# Design review: a minibinder for TEN1

The target is TEN1, a telomere length regulation and capping protein from Sordariomycetes.

Target sequence: MSRGPLPSQLCLLSDLPLRSPGEKVRFMGCVTSYSTHSAVLTLEHNFPKGSHVSALVDVQLLLGTIKSNETQIGEWVNVVGYVTPSPPGTRAKGTGEPRKAAIQALMLWSTGPIDLQRYESTFIIA

Starting binder: SITVDEALSLIAEEMKHFSPEGRSALRQGVATILKAGKDGILTEEEVVVELESILEQYKALRKQ

Computed backbone of the complex, before any changes:
Amino acid sequence: MSRGPLPSQLCLLSDLPLRSPGEKVRFMGCVTSYSTHSAVLTLEHNFPKGSHVSALVDVQLLLGTIKSNETQIGEWVNVVGYVTPSPPGTRAKGTGEPRKAAIQALMLWSTGPIDLQRYESTFIIA
Amino acid sequence: SITVDEALSLIAEEMKHFSPEGRSALRQGVATILKAGKDGILTEEEVVVELESILEQYKALRKQ
């Protein structure tokens, strides 16, 4: 058994496909779509440039508290949640489509007016 | 590991270096994490982990 919880390092959205179901993750992403029918937010963060990953974030547990601006396309949000297996019938095709990471959200909030380029610079190996 | 109160103290110290807009955003994240702990969604250990994570995220935003 590993030691107790360590401070989680913020990970890139593009790294989410490397995580296993059940892992707790923290990331930031831009809302590219919201399905009210399925309660799924799609988040993307094109960094490094050319990464092609979509986070499919299930917000069903948050519907009572989520704010309208947090589901608007173009909004940047923070997510804390768990990696989940892709549901049947929603699996993305591997050819020509972005890689998908399915996330069960525990918490979500707007990042506020932060400098995205400064944020990204913390992940660059110089 | 540190306590929740210790994590909040570290965050309060770092907030002194932020713009008013940055402080507002960090406060919103802190409030969300604390509510999750109060509601039983996160254990106390998990609250500390998330508070430290949000602090590191926002410190990077004000760096240099």

All structures and outcomes here are computed predictions, untested by experiment.

## 1. Lysine 63 to arginine

Mutating binder lysine 63 to arginine has a neutral predicted effect. In helix 3, Arg63 only grazes target Arg118, while binder Arg62 loses its backbone hydrogen bond to that residue. The starting design remains the template, the best design so far.

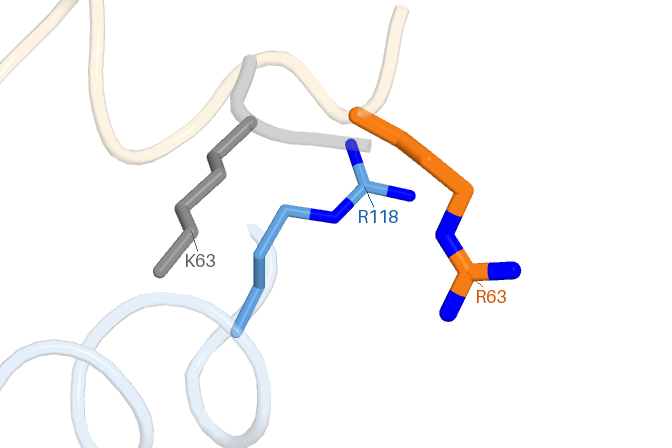
Lysine 63 to arginine beside target Arg118, with the old side chain gray, the new orange and the target blue. Here and below, any dashes link polar atoms that lie close in one sampled model; the text counts only contacts that most of the models share.

## 2. Alanine 25 to serine, glutamine 57 to histidine

For alanine 25 to serine with glutamine 57 to histidine, the predicted effect is strongly positive. In helix 2, Ser25 hydrogen-bonds to the backbone of target Thr111, which alanine only brushes. In helix 3, His57 keeps target Leu10 and Arg26, trading a hydrogen bond to Asn78 for packing against Tyr119. Either the added hydroxyl or the ring could help. This mutant becomes the template.

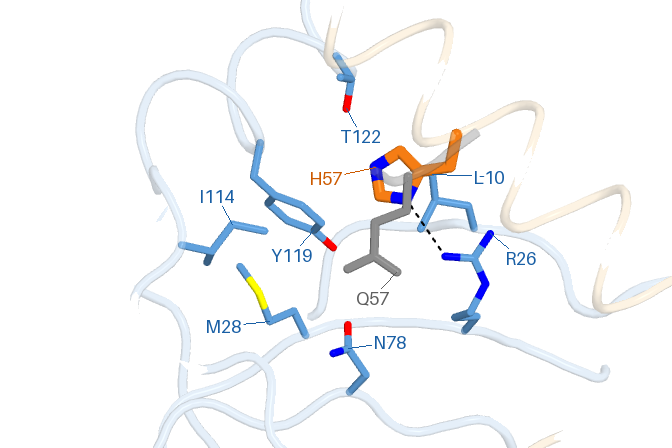
Glutamine 57 to histidine among target Leu10, Arg26, Asn78 and Tyr119.

## 3. Glycine 22 to leucine

Changing glycine 22 to leucine has a positive predicted effect and is carried forward. Leu22 gains a light contact with target Ile114, and binder Ser25 adds hydrogen bonds to target Trp109 and Ser110. Replacing flexible glycine may steady helix 2.

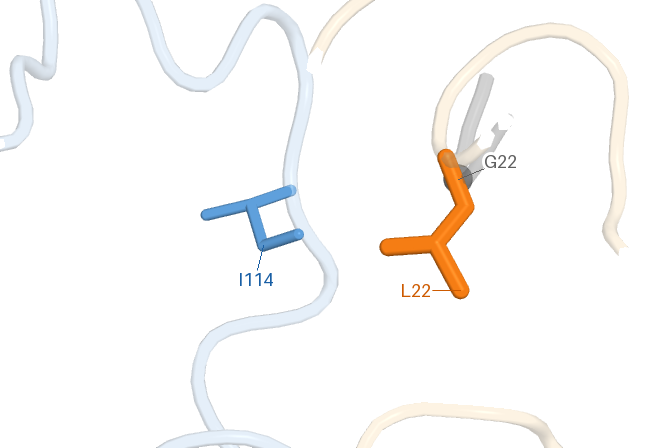
Glycine 22 to leucine near target Ile114.

## 4. Serine 19 to aspartate

With serine 19 to aspartate, the predicted effect is neutral, and the template stands. Neither side chain makes lasting contact with the target from this loop.

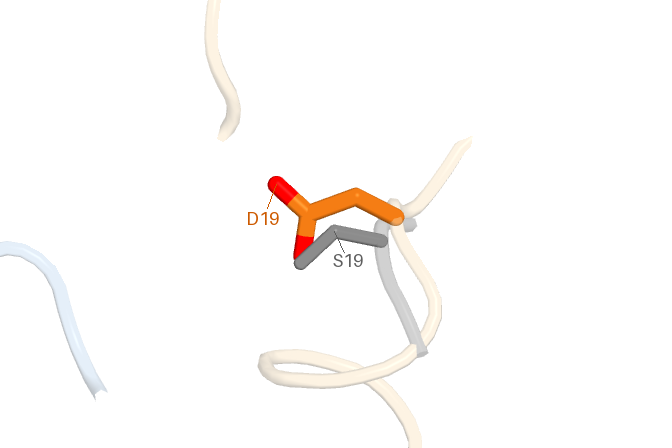
Serine 19 to aspartate, with no target residue close enough to draw.

## 5. Serine 25 to tyrosine, serine 53 to asparagine

Together, serine 25 to tyrosine and serine 53 to asparagine have a strongly negative predicted effect. The binder shifts, and Tyr25 rests against target Gly112 and Pro113 without serine's hydrogen bonds. In helix 3, Asn53 loses target Pro7 and Arg26. Both sites may need a small side chain.

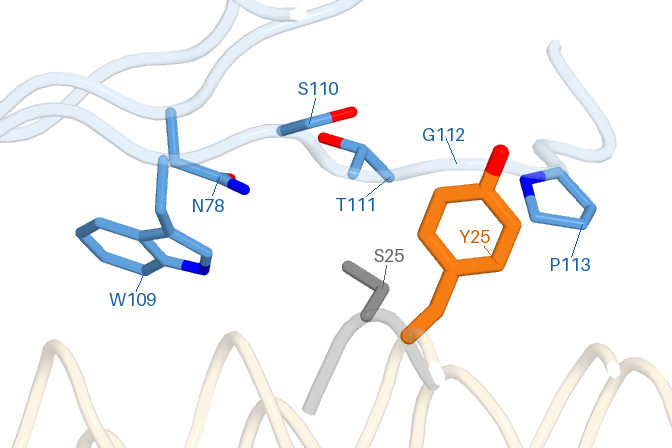
Serine 25 to tyrosine beside target Thr111, Gly112 and Pro113.

## 6. Alanine 60 to lysine, lysine 63 to alanine

The predicted effect of alanine 60 to lysine plus lysine 63 to alanine is negative. Lys60, like alanine, only skims target Arg118 and Thr122. Ala63 gives up the template's salt bridge to target Asp115, a plausible cost, although binder Ser25 also loses contacts.

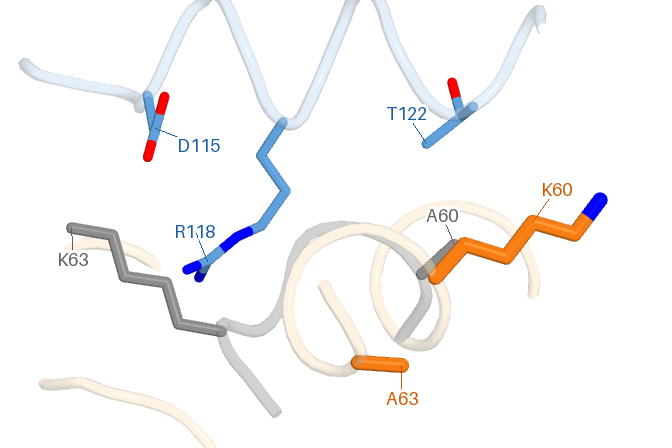
Alanine 60 to lysine and lysine 63 to alanine near target Asp115, Arg118 and Thr122.

## 7. Alanine 60 to lysine, leucine 61 to isoleucine

Pairing alanine 60 to lysine with leucine 61 to isoleucine leaves the prediction essentially unchanged. Lys60 meets target Thr122, and Ile61 extends leucine's packing on target Tyr119 to Arg118 and Thr122. Hydrogen bonds lost at binder Ser25 may offset these gains. Neither mutation is kept.

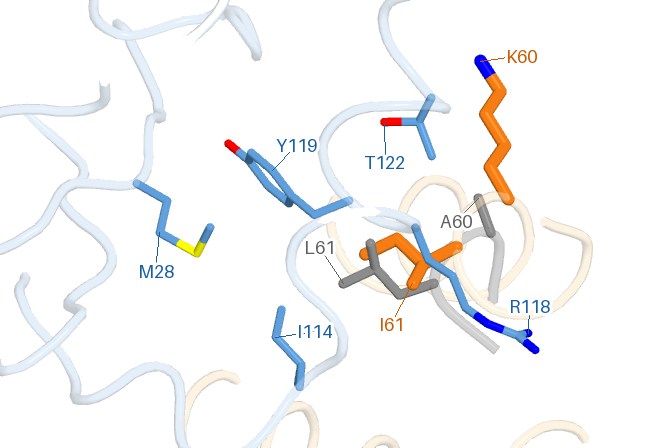
Alanine 60 to lysine and leucine 61 to isoleucine beside target Arg118, Tyr119 and Thr122.

## 8. Leucine 42 to phenylalanine

Mutating leucine 42 to phenylalanine gives a strongly negative predicted effect. This loop residue keeps target Met107 and adds Leu106, but binder Ser25, Ile54 and Tyr58 lose contacts. The larger ring may disturb how the helices sit.

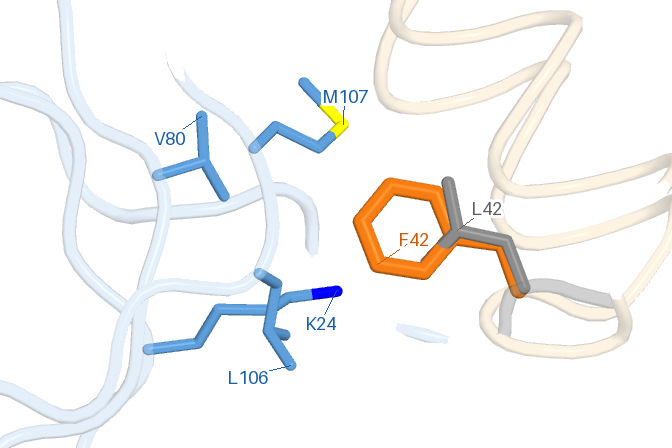
Leucine 42 to phenylalanine beside target Leu106 and Met107.

## 9. Valine 49 to histidine, arginine 62 to glutamine

For valine 49 to histidine with arginine 62 to glutamine, the predicted effect is strongly negative. In helix 3, Val49 covers target Pro5 and Pro7, whereas histidine keeps only Pro7. Gln62 loses a faint contact with target Arg118. The prolines probably favor a compact nonpolar partner, though neither mutation is tested alone.

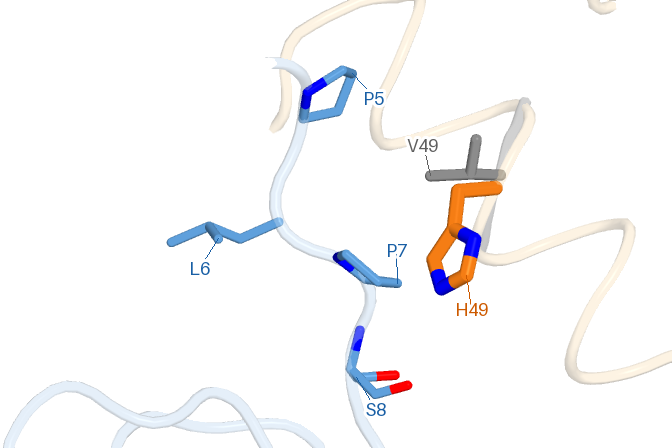
Valine 49 to histidine near target Pro5 and Pro7.

## 10. Alanine 36 to glutamate, isoleucine 54 to tryptophan

Combining alanine 36 to glutamate and isoleucine 54 to tryptophan has a strongly negative predicted effect. In the template, Ala36 lies against target Met107, and Ile54 against target Arg26 and Trp109. The mutant cannot be placed reliably, so misplaced charge and excess bulk are only possible explanations.

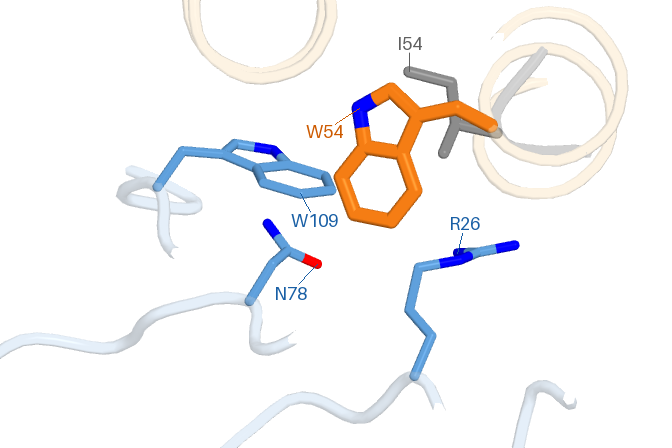
Isoleucine 54 to tryptophan, overlaid on the template's pose, near target Arg26, Asn78 and Trp109.

## 11. Glutamate 50 to aspartate, serine 53 to tyrosine

When glutamate 50 to aspartate accompanies serine 53 to tyrosine, the predicted effect is negative. The shorter Asp50 keeps the salt bridge to target Lys24 and adds one to Arg26, but loses Pro7 and Ser8. Tyr53 leans on target Leu10 and Arg26 without serine's hydrogen bonds. The binder shifts, perhaps to accommodate the ring.

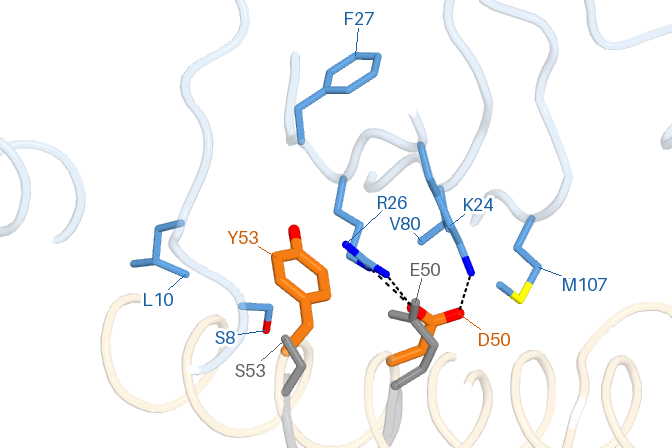
Glutamate 50 to aspartate and serine 53 to tyrosine among target Ser8, Leu10, Lys24 and Arg26.

## 12. Serine 25 to tyrosine, glutamine 64 to alanine

Serine 25 to tyrosine with glutamine 64 to alanine yields a negative predicted effect. Tyr25 moves its hydrogen bonding to the backbone of target Pro113 and Ile114, while terminal Ala64 settles against target Arg118. Binder Glu21, Gln28 and Ile54 lose packing, suggesting that tyrosine's reach comes at the expense of other contacts.

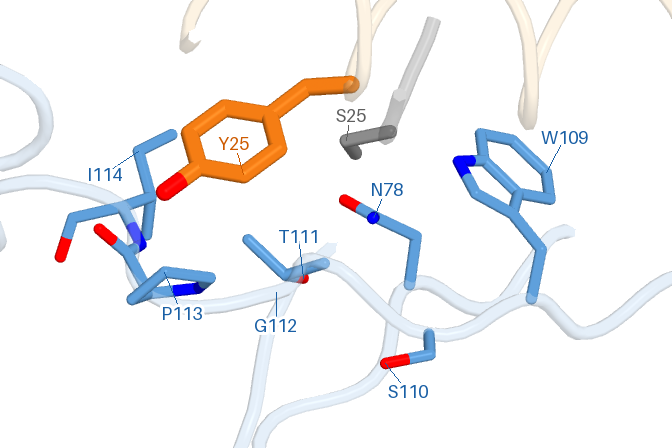
Serine 25 to tyrosine along target Trp109 through Ile114.

## 13. Threonine 32 to tyrosine, serine 53 to aspartate

The predicted effect of threonine 32 to tyrosine plus serine 53 to aspartate is strongly negative. No dependable pose emerges. Tyrosine may overfill threonine's site against target Met107 and Trp109, or aspartate may fit poorly where serine meets target Pro7 and Arg26.

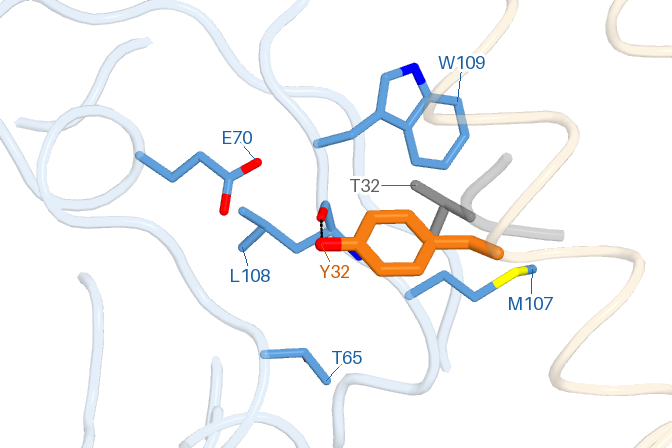
Threonine 32 to tyrosine near target Met107 and Trp109.

## 14. Isoleucine 41 to valine

Trimming isoleucine 41 to valine has no appreciable predicted effect and is not kept. Either loop residue merely brushes target Leu106, so little packing is at stake.

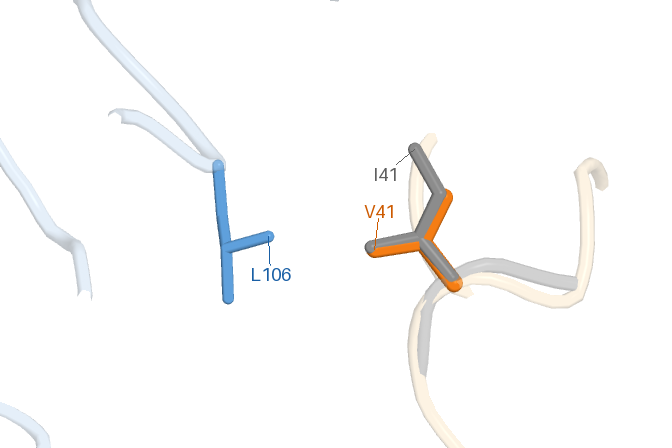
Isoleucine 41 to valine beside target Leu106.

## 15. Glycine 29 to serine, leucine 61 to phenylalanine

With glycine 29 to serine and leucine 61 to phenylalanine, the predicted effect is strongly negative. The binder docks differently, with Phe61 leaving target Tyr119 for Pro113, Ile114 and Asp115. In helix 2, Ser29 grazes target Ser110 as well as Trp109. Added bulk at either position could be responsible.

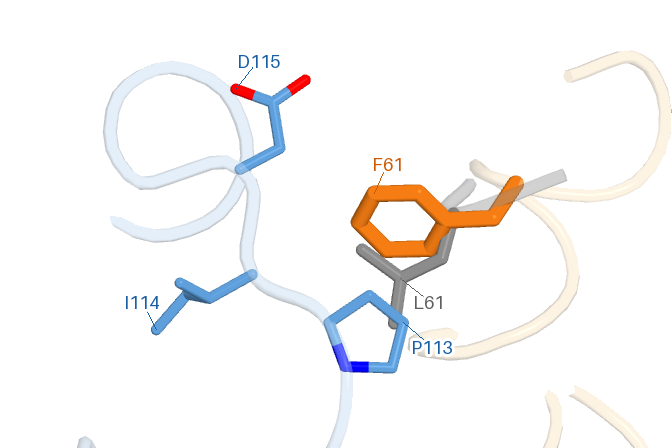
Leucine 61 to phenylalanine near target Pro113, Ile114 and Asp115, with the template overlaid on the new pose.

## 16. Glutamine 28 to leucine, leucine 61 to isoleucine

Together, glutamine 28 to leucine and leucine 61 to isoleucine have a positive predicted effect, giving a new template. In helix 2, position 28 switches from target Trp109 to Ser110. Ile61 again spans target Arg118, Tyr119 and Thr122, and binder Ser24 and Gln64 gain packing while Ser25 loses some contacts. Mutant 7, also carrying Ile61, is neutral, which hints that Leu28 contributes, but neither mutation is isolated.

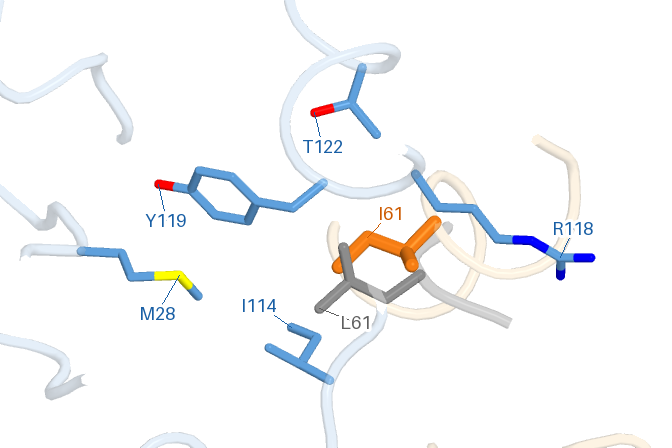
Leucine 61 to isoleucine among target Arg118, Tyr119 and Thr122.

## 17. Serine 53 to tyrosine

On its own, serine 53 to tyrosine has a strongly negative predicted effect. The ring lies against target Leu10 and Arg26, sacrificing serine's contact with Pro7 and hydrogen bond to Arg26. Binder helix 2 also loses packing. This site appears to need a small hydrogen-bonding residue, consistent with mutants 5, 11 and 13.

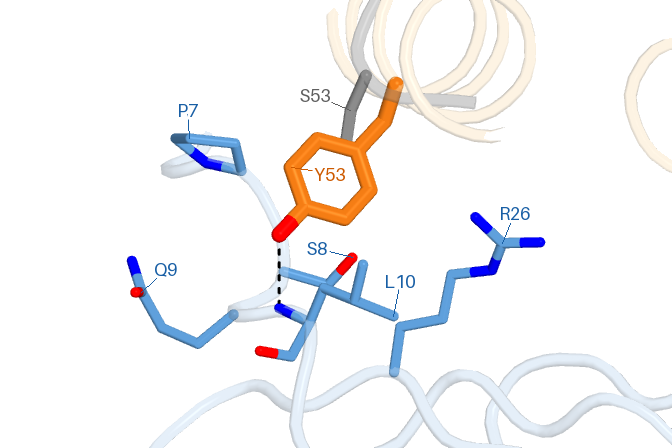
Serine 53 to tyrosine beside target Pro7, Leu10 and Arg26.

## 18. Histidine 57 to glutamine

On reverting histidine 57 to glutamine, the predicted effect is neutral, so histidine stays. Gln57 retains target Leu10 and Arg26 but loses Tyr119. This suggests that binder Ser25 supplies much of mutant 2's gain, although the template has since changed.

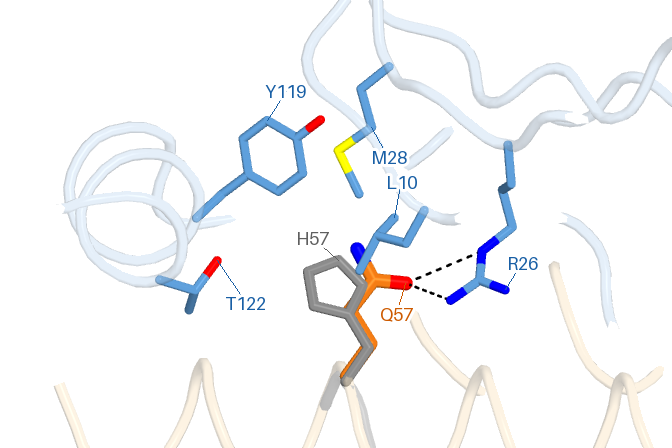
Histidine 57 to glutamine among target Leu10, Arg26 and Tyr119.

## The resulting design

Mutant 16 is the best overall, with a strongly positive predicted effect relative to the start and a confidently modelled interface. It carries Leu22, Ser25, Leu28, His57 and Ile61.

Final binder: SITVDEALSLIAEEMKHFSPELRSSLRLGVATILKAGKDGILTEEEVVVELESILEHYKAIRKQ

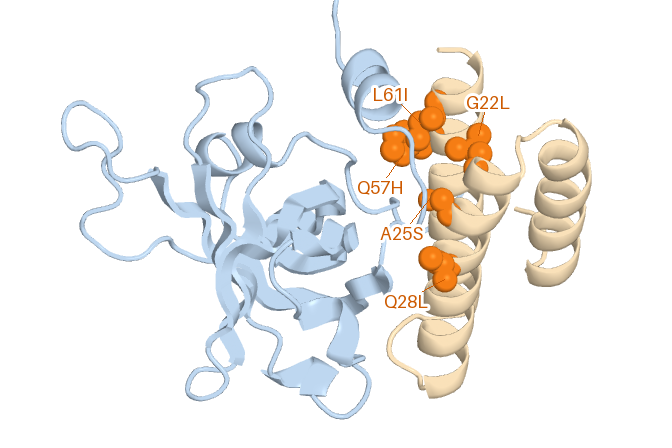
The final complex, with the target pale blue, the binder pale orange and mutated side chains as orange spheres.

## What TEN1 wants from a binder

The predictions favor modestly sized, mostly nonpolar side chains at the packing sites. Binder Thr32, Ile33, Ala36 and Leu42 surround target Met107, binder Val49 covers target Pro5 and Pro7, and binder Ile61 meets the target helix around Tyr119. Leucine is favored at binder position 22 and, alongside Ile61, at 28.

The favored polar contacts join binder Ser25 to the target Thr111 backbone, binder Glu50 to target Ser8 and Lys24, and binder Ser53 to target Arg26. Either histidine or glutamine at binder position 57 also bonds to that arginine.

Binder positions 19, 41 and 63 tolerate modest substitutions, though removing the charge at 63 may carry a cost. The predictions argue most clearly against aromatic rings at 42 and 53. Paired mutations suggest similar caution at 25, 32, 49, 54 and 61, even where a ring gains contacts of its own.